# Reading a minibinder interface on a Roadblock/LAMTOR2 domain

The target is a Roadblock/LAMTOR2 domain-containing protein from an unclassified Alcanivorax.

Target sequence: MFENDELVGEVRAVMRQRLQRLGAGAYACLSTAEGQLAVTTLDDQDKGARYSALSSALLGLCETFCKEAIGESSGEACFSSGKGHAVLMRIELNGQLYQLCVVSSTGNNMASVLRETRDMGSSVKRHIESGSTNTMPD

Starting 72-residue binder: MDKKFLKKIIKKLKQILEVLEKYGEGDEALRRVKRLLDKLKSNDGNKIDREEIIEIFIQLIQLLIILLIEDI

Structure prediction before any mutation:
């Protein structure tokens, strides 16, 4: 699906539009459930691949812990540190499971980062699924 | 402690180790992951208690968050 350069560029633009509201230094990565990079807003694709792999492992660890600790896992995880915030969430695109990772500096509160991440996921999903065939959706 | 839970964590640790070796940053992160992996492997026979596994899990989460945020 993300082997099509035109689709990748369109999805990146959707992600970047939402990311502008989080300010300079924020980034987003969309990856497969296995942690392979699909689309990143970073110019450095190697960094995008690294962060996709790390965030996939992190969300997987969180889901494993939540299932063990409370008997149920969530498709979302939120983290804050002195340098910034990270939000990870599962997103289904055309019946396939992906992961969205958004990282932002401390200039935003966690609620804003979470809201923008959810909105970014919804925008990406609408873009991809409005073309539910292989033809142009518009 | 559940052997399936421990094996799943070990699998995730190996994945993290591969990422750190491939995209290599900081000998400290690599050393921490290797140490945690060694601790878990040496106790694969369920000799490590639940509290220790939870502590290792929390340390892993904290390490990964730092790596994700470090360039911001």
């Amino acid at each position: 699906m993300f082997e099509n350069d035109e689709l990748v560029g369109e999805v990146r633009a959707v992600m970047r539009q939402r990311l502008q509201r989080l300010g300079a230094g924020a980034y987003a990565c969309l990856s497969t459930a296995e942690g392979q990079l699909a689309v990143t807003t970073l110019d450095d694709q190697d960094k995008g691949a690294r962060y996709s792999a790390l965030s996939s492992a992190l969300l997987g660890l969180c889901e494993t812990f939540c299932k063990e600790a409370i008997g149920e896992s969530s498709g979302e995880a939120c983290f804050s540190s002195g340098k910034g915030h990270a939000v990870l969430m599962r997103i289904e695109l055309n019946g396939q499971l992906y992961q969205l990772c958004v990282v932002s500096s401390t200039g935003n509160n966690m609620a804003s980062v979470l809201r923008e991440t959810r909105d970014m996921g919804s925008s990406v999903k609408r873009h991809i699924e409005s073309g539910s065939t292989n033809t142009m959706p518009d | 402690m559940d052997k399936k839970f421990l094996k799943k964590i070990i699998k995730k640790l190996k994945q993290i180790l591969e990422v750190l070796e491939k995209y290599g940053e900081g000998d400290e992160a690599l050393r921490r992951v290797k140490r945690l992996l060694d601790k878990l492997k040496s106790n694969d026979g369920n000799k490590i208690d639940r509290e220790e596994i939870i502590e290792i899990f929390i340390q892993l989460i904290q390490l990964l968050i730092i790596l994700l945020i470090e360039d911001i």

The site combines a helical surface, running from target D46 to E68, with strand residues including Y27, F79 and V103. The binder meets it mainly through helices 1 and 3 and its C-terminal tail.

All structures and binding effects here come from computation, not experiment. Each step tests a swap against the baseline, the best design up to that point.

## D2S

Swapping in D2S is predicted to leave binding about the same. Binder D2, in the N-terminal loop, lies near the like-charged target E68, which serine only grazes. Removing that possible repulsion brings no evident benefit, so D2 stays.

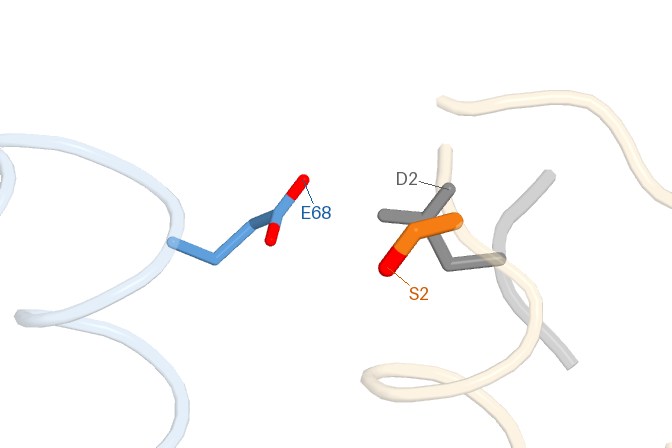
D2S beside target E68, with the old side chain gray, the new one orange and target residues blue. Each close-up shows one of several predicted models, with close polar atoms joined by dashes; only those that persist from model to model count as bonds in the text.

## Y23F

Once Y23F is introduced, the modelled binder is neither tighter nor weaker. Either ring, on helix 1, rests against target A49 and R50. Phenylalanine also reaches target A53, and binder E70 gains a salt bridge to target R50. The hydroxyl seems dispensable, but the baseline keeps Y23.

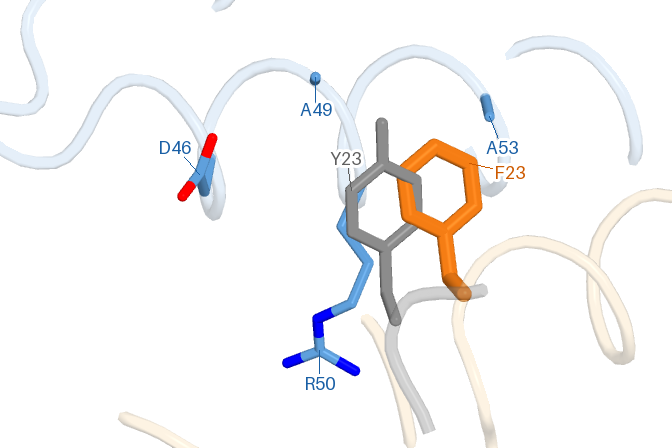
Y23F with target D46, A49, R50 and A53.

## L68N

Assuming the binder acquires L68N, the complex is expected to be less stable. On helix 3, leucine lies against target Y51 and S55 and hydrogen-bonds through the backbone to target Y27. The asparagine variant cannot be placed reliably, so its contacts are unknown. Losing nonpolar packing is a plausible cause, and L68 stays.

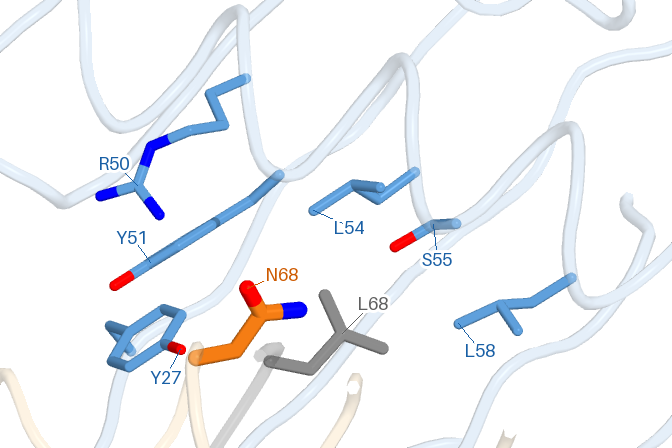
L68N with target Y27, R50, Y51, L54, S55 and L58.

## L64I

Predicted affinity after L64I is essentially unchanged. This helix 3 position keeps its contact with target L58 and adds target L54. Binder I65 also reaches target L58, while binder D71 loses its salt bridge to target R50. A similarly sized aliphatic side chain seems acceptable, though the baseline retains L64.

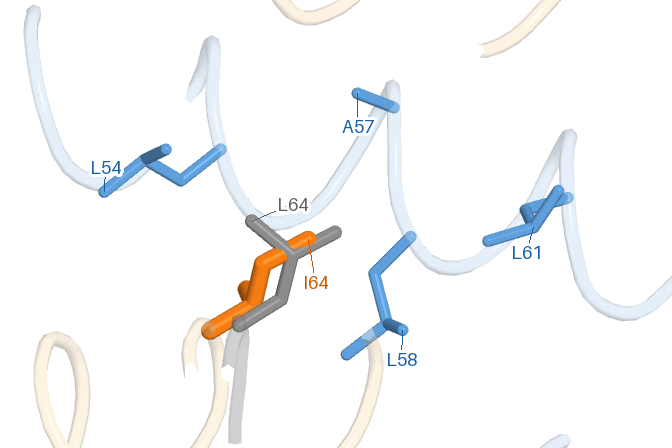
L64I with target L54, A57, L58 and L61.

## L20M

The L20M variant is predicted to bind the target better. Leucine on helix 1 makes no consistent target contact, and methionine only brushes target L54. Its longer, flexible chain may fit the interface edge better, but so faint a contact hardly explains the gain. M20 joins the baseline.

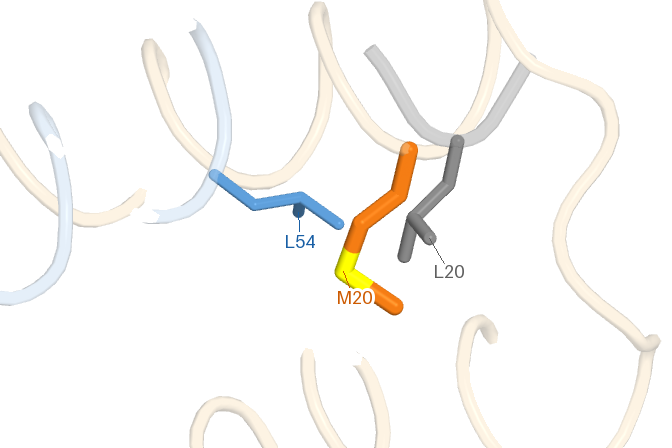
L20M beside target L54.

## K12Q

Swapping in K12Q is expected to make a stronger binder. On helix 1, lysine simply leans against target G60. Glutamine hydrogen-bonds to that residue's backbone and to target T64, and touches target L61. Glycine leaves the backbone accessible, which probably suits a neutral amide able to donate and accept hydrogen bonds. Q12 is carried forward.

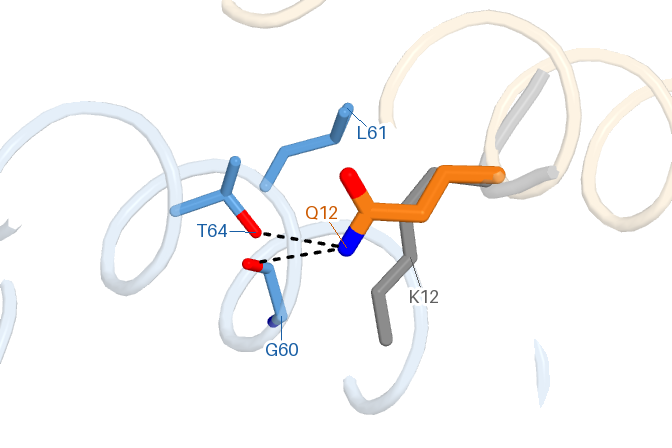
K12Q with target G60, L61 and T64.

## I69L

With I69L introduced, the binder becomes tighter in the prediction. At the end of helix 3, isoleucine contacts target K83 and G84, whereas leucine contacts G84 and V103. Binder E70 gains a backbone hydrogen bond to target K83, and binder D71 meets target K47. Leucine's different branching may seat both the helix end and the tail better. L69 enters the baseline.

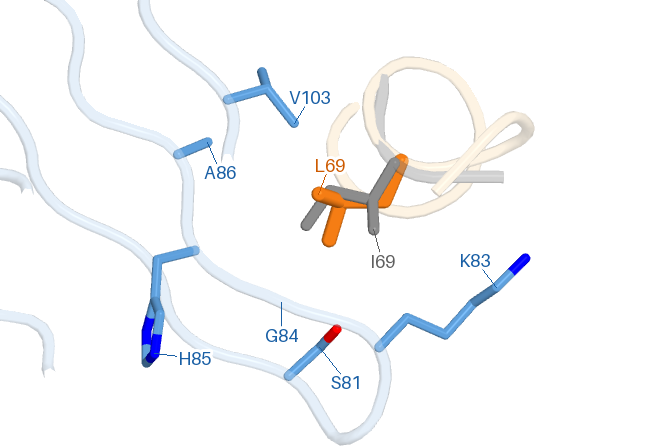
I69L with target S81, K83, G84, H85, A86 and V103.

## L67D

If the binder acquires L67D, the computed complex is far less stable. Leucine on helix 3 covers target L54. Aspartate still touches it and forms a salt bridge with target R50, while binder L69 loses target V103. The new ion pair probably cannot repay the cost of replacing leucine with a short, charged group against a nonpolar surface. L67 stays.

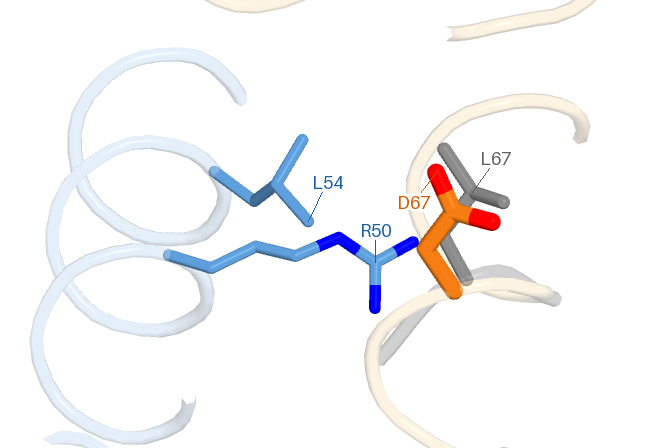
L67D with target R50 and L54.

## L64F

Affinity after L64F is predicted to fall. In the current baseline, this leucine touches target A57 and L58, and phenylalanine keeps only L58. Binder F5, I9 and F57 gain contacts, but binder E70 loses its backbone hydrogen bond to target K83. Since isoleucine is tolerated, the ring's bulk may be shifting the fit. The swap is dropped.

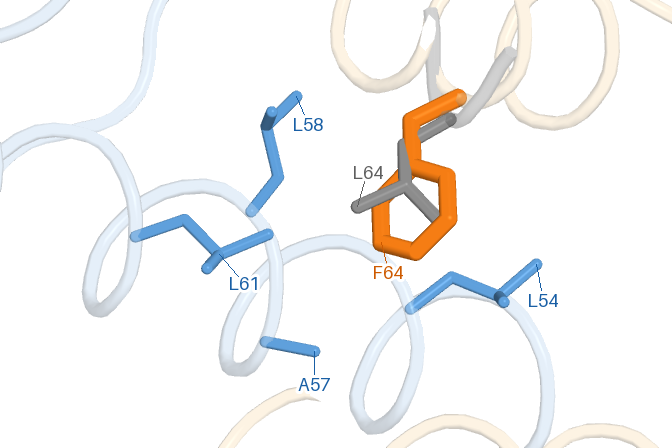
L64F with target L54, A57, L58 and L61.

## I16L

The I16L variant is expected to be better able to bind. Isoleucine on helix 1 sits against target A57 and L61, while leucine only skims target L54 and A57. Elsewhere, binder I65, L69 and I72 gain target L58, K83 and Y27 respectively, and binder V19 loses target L54. The benefit may be indirect, through better seating of helix 3 or leucine's greater helix propensity. L16 is kept.

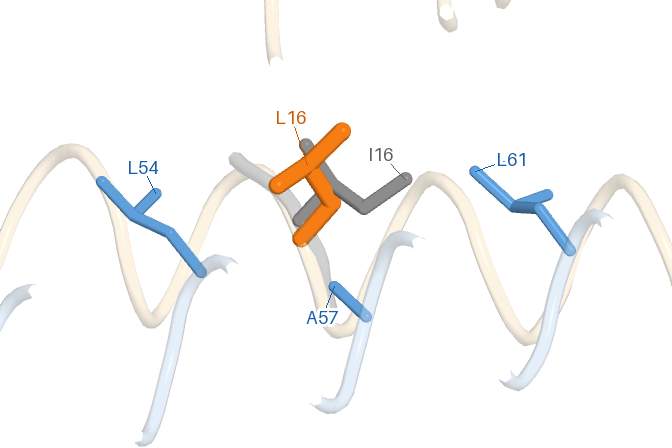
I16L with target L54, A57 and L61.

## I65R

Swapping in I65R leaves a much weaker binder in the model. Isoleucine on helix 3 spans target L58 and F79, whereas arginine just grazes target S80. Helix 1 gains contacts, but binder I54, F57 and I61 lose their respective contacts with target F65, L61 and L58. A long, charged side chain appears to unsettle this hydrophobic patch, so I65 stays.

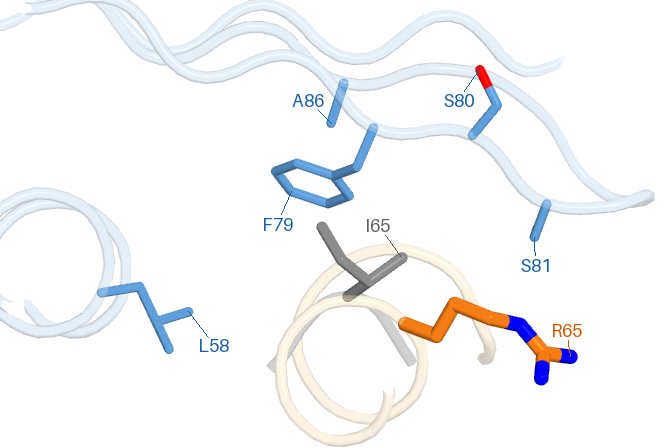
I65R with target L58, F79, S80, S81 and A86.

## L67V

Once L67V is introduced, predicted binding weakens. Valine keeps target L54 and adds target Y51, and helix 1 gains contacts. However, binder L60, L69 and I72 lose target L61, K83 and Y27 respectively. Valine and aspartate are both shorter than leucine and less suited to helices, so shape may matter here alongside hydrophobicity. The baseline keeps L67.

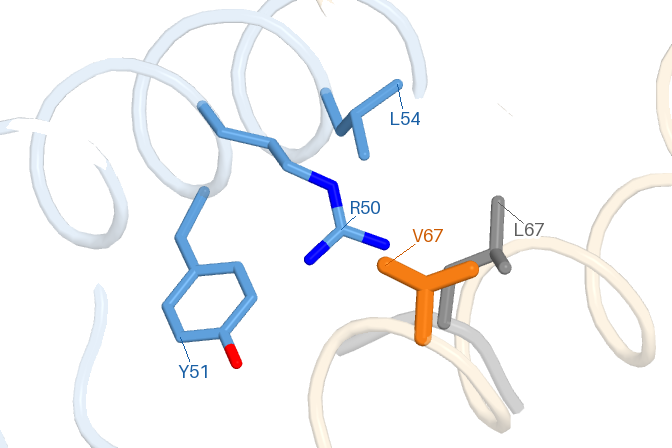
L67V with target R50, Y51 and L54.

## E21R

With E21R in the binder, the complex is expected to be about as stable as before. Neither side chain at this helix 1 position holds a target contact, which probably explains why reversing the charge matters so little. E21 stays.

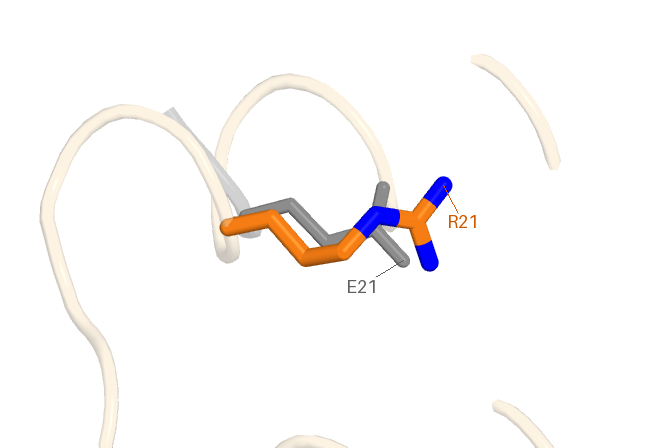
E21R, with no target residue near enough to draw.

## I72V

Computed affinity after I72V is about the same. The terminal isoleucine touches target Y27, V103 and S105, and the smaller valine retains only S105. The lost contacts seem to contribute little, perhaps because chain ends are mobile. I72 remains.

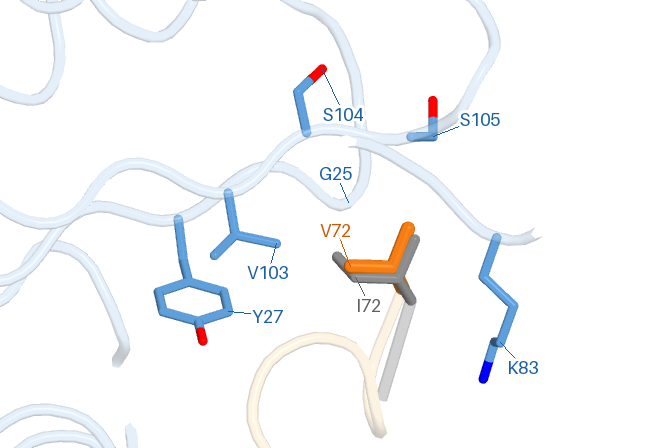
I72V with target G25, Y27, K83, V103, S104 and S105.

## K39L

The K39L variant is predicted to bind about as well as the baseline. Neither residue at this helix 2 position engages the target. Binder L13 picks up target L61 without apparent benefit, and the swap is not kept.

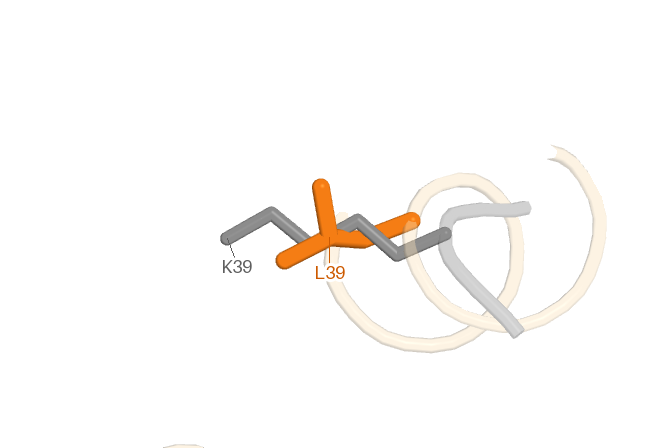
K39L, with no target residue close enough to show.

## E70D

Swapping in E70D is expected to give an equally good binder. Both acids in this tail position form a salt bridge with target R50, and aspartate adds a hydrogen bond to target Y51. Either length seems adequate for the charge pairing, and E70 stays.

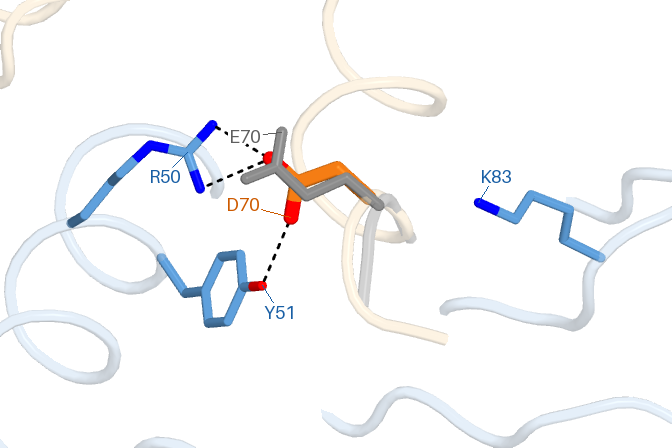
E70D with target R50, Y51 and K83.

## Y23D

Once Y23D is introduced, the binder is predicted to be far weaker. Tyrosine covers target A49 and R50, while aspartate scarcely reaches R50 despite its opposite charge. Contacts shift along helix 1: binder F5 and K8 lose target E68 and T64, binder I9 gains target G60 and L61, and binder Q12 trades its hydrogen bond to target G60 for one to S56. As phenylalanine is tolerated, the ring probably helps position this helix. Y23 stays.

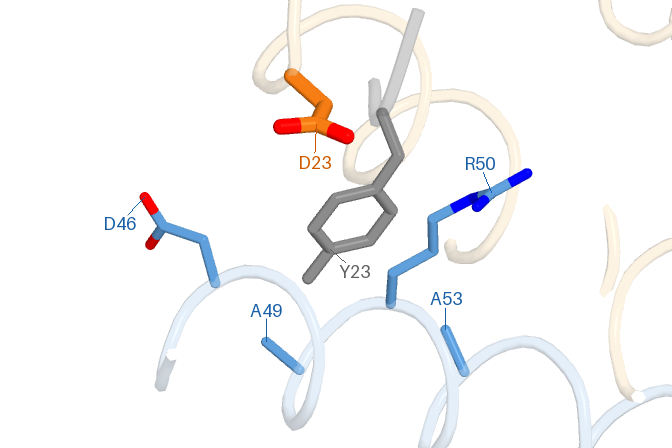
Y23D with target D46, A49, R50 and A53.

## The resulting design

The best design carries K12Q/I16L/L20M/I69L. It is predicted to bind far better than the starting binder, and its interface is modelled with confidence.

Final sequence: MDKKFLKKIIKQLKQLLEVMEKYGEGDEALRRVKRLLDKLKSNDGNKIDREEIIEIFIQLIQLLIILLLEDI

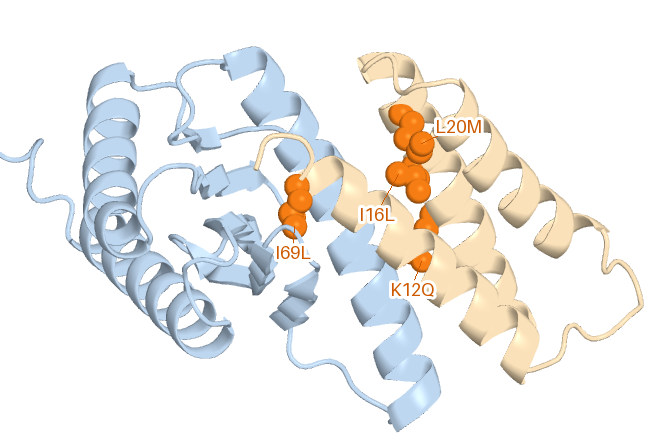
The whole final complex, with the target pale blue, the binder pale orange and the changed side chains as orange spheres.

## What this target wants from a binder

The predictions favor a hydrophobic face on helix 3. Binder I54, F57, L60 and I61, none of them varied here, cover target L58, L61, F65 and F79. Beside them, the preferred residues are leucine or isoleucine at binder position 64, isoleucine at 65, and leucine at 67, 68 and 69. Together these reach from target Y51, L54 and L58 across to F79 and V103.

On helix 1, the predictions favor glutamine at 12 for hydrogen bonds to target G60 and T64, and an aromatic ring at 23 against target A49 and R50. Leucine at 16 and methionine at 20 are also preferred, although their direct contacts are light. Acidic binder residues 25, 70 and 71 complement target R50 and K47, with either acid accepted at 70. Positions 2, 21, 39 and 72 tolerate the swaps tried.

The predictions argue against an aromatic ring at 64, valine at 67 and asparagine at 68. The largest predicted losses come from putting a charge at 23, 65 or 67 in place of a packing side chain, even where it forms a new salt bridge.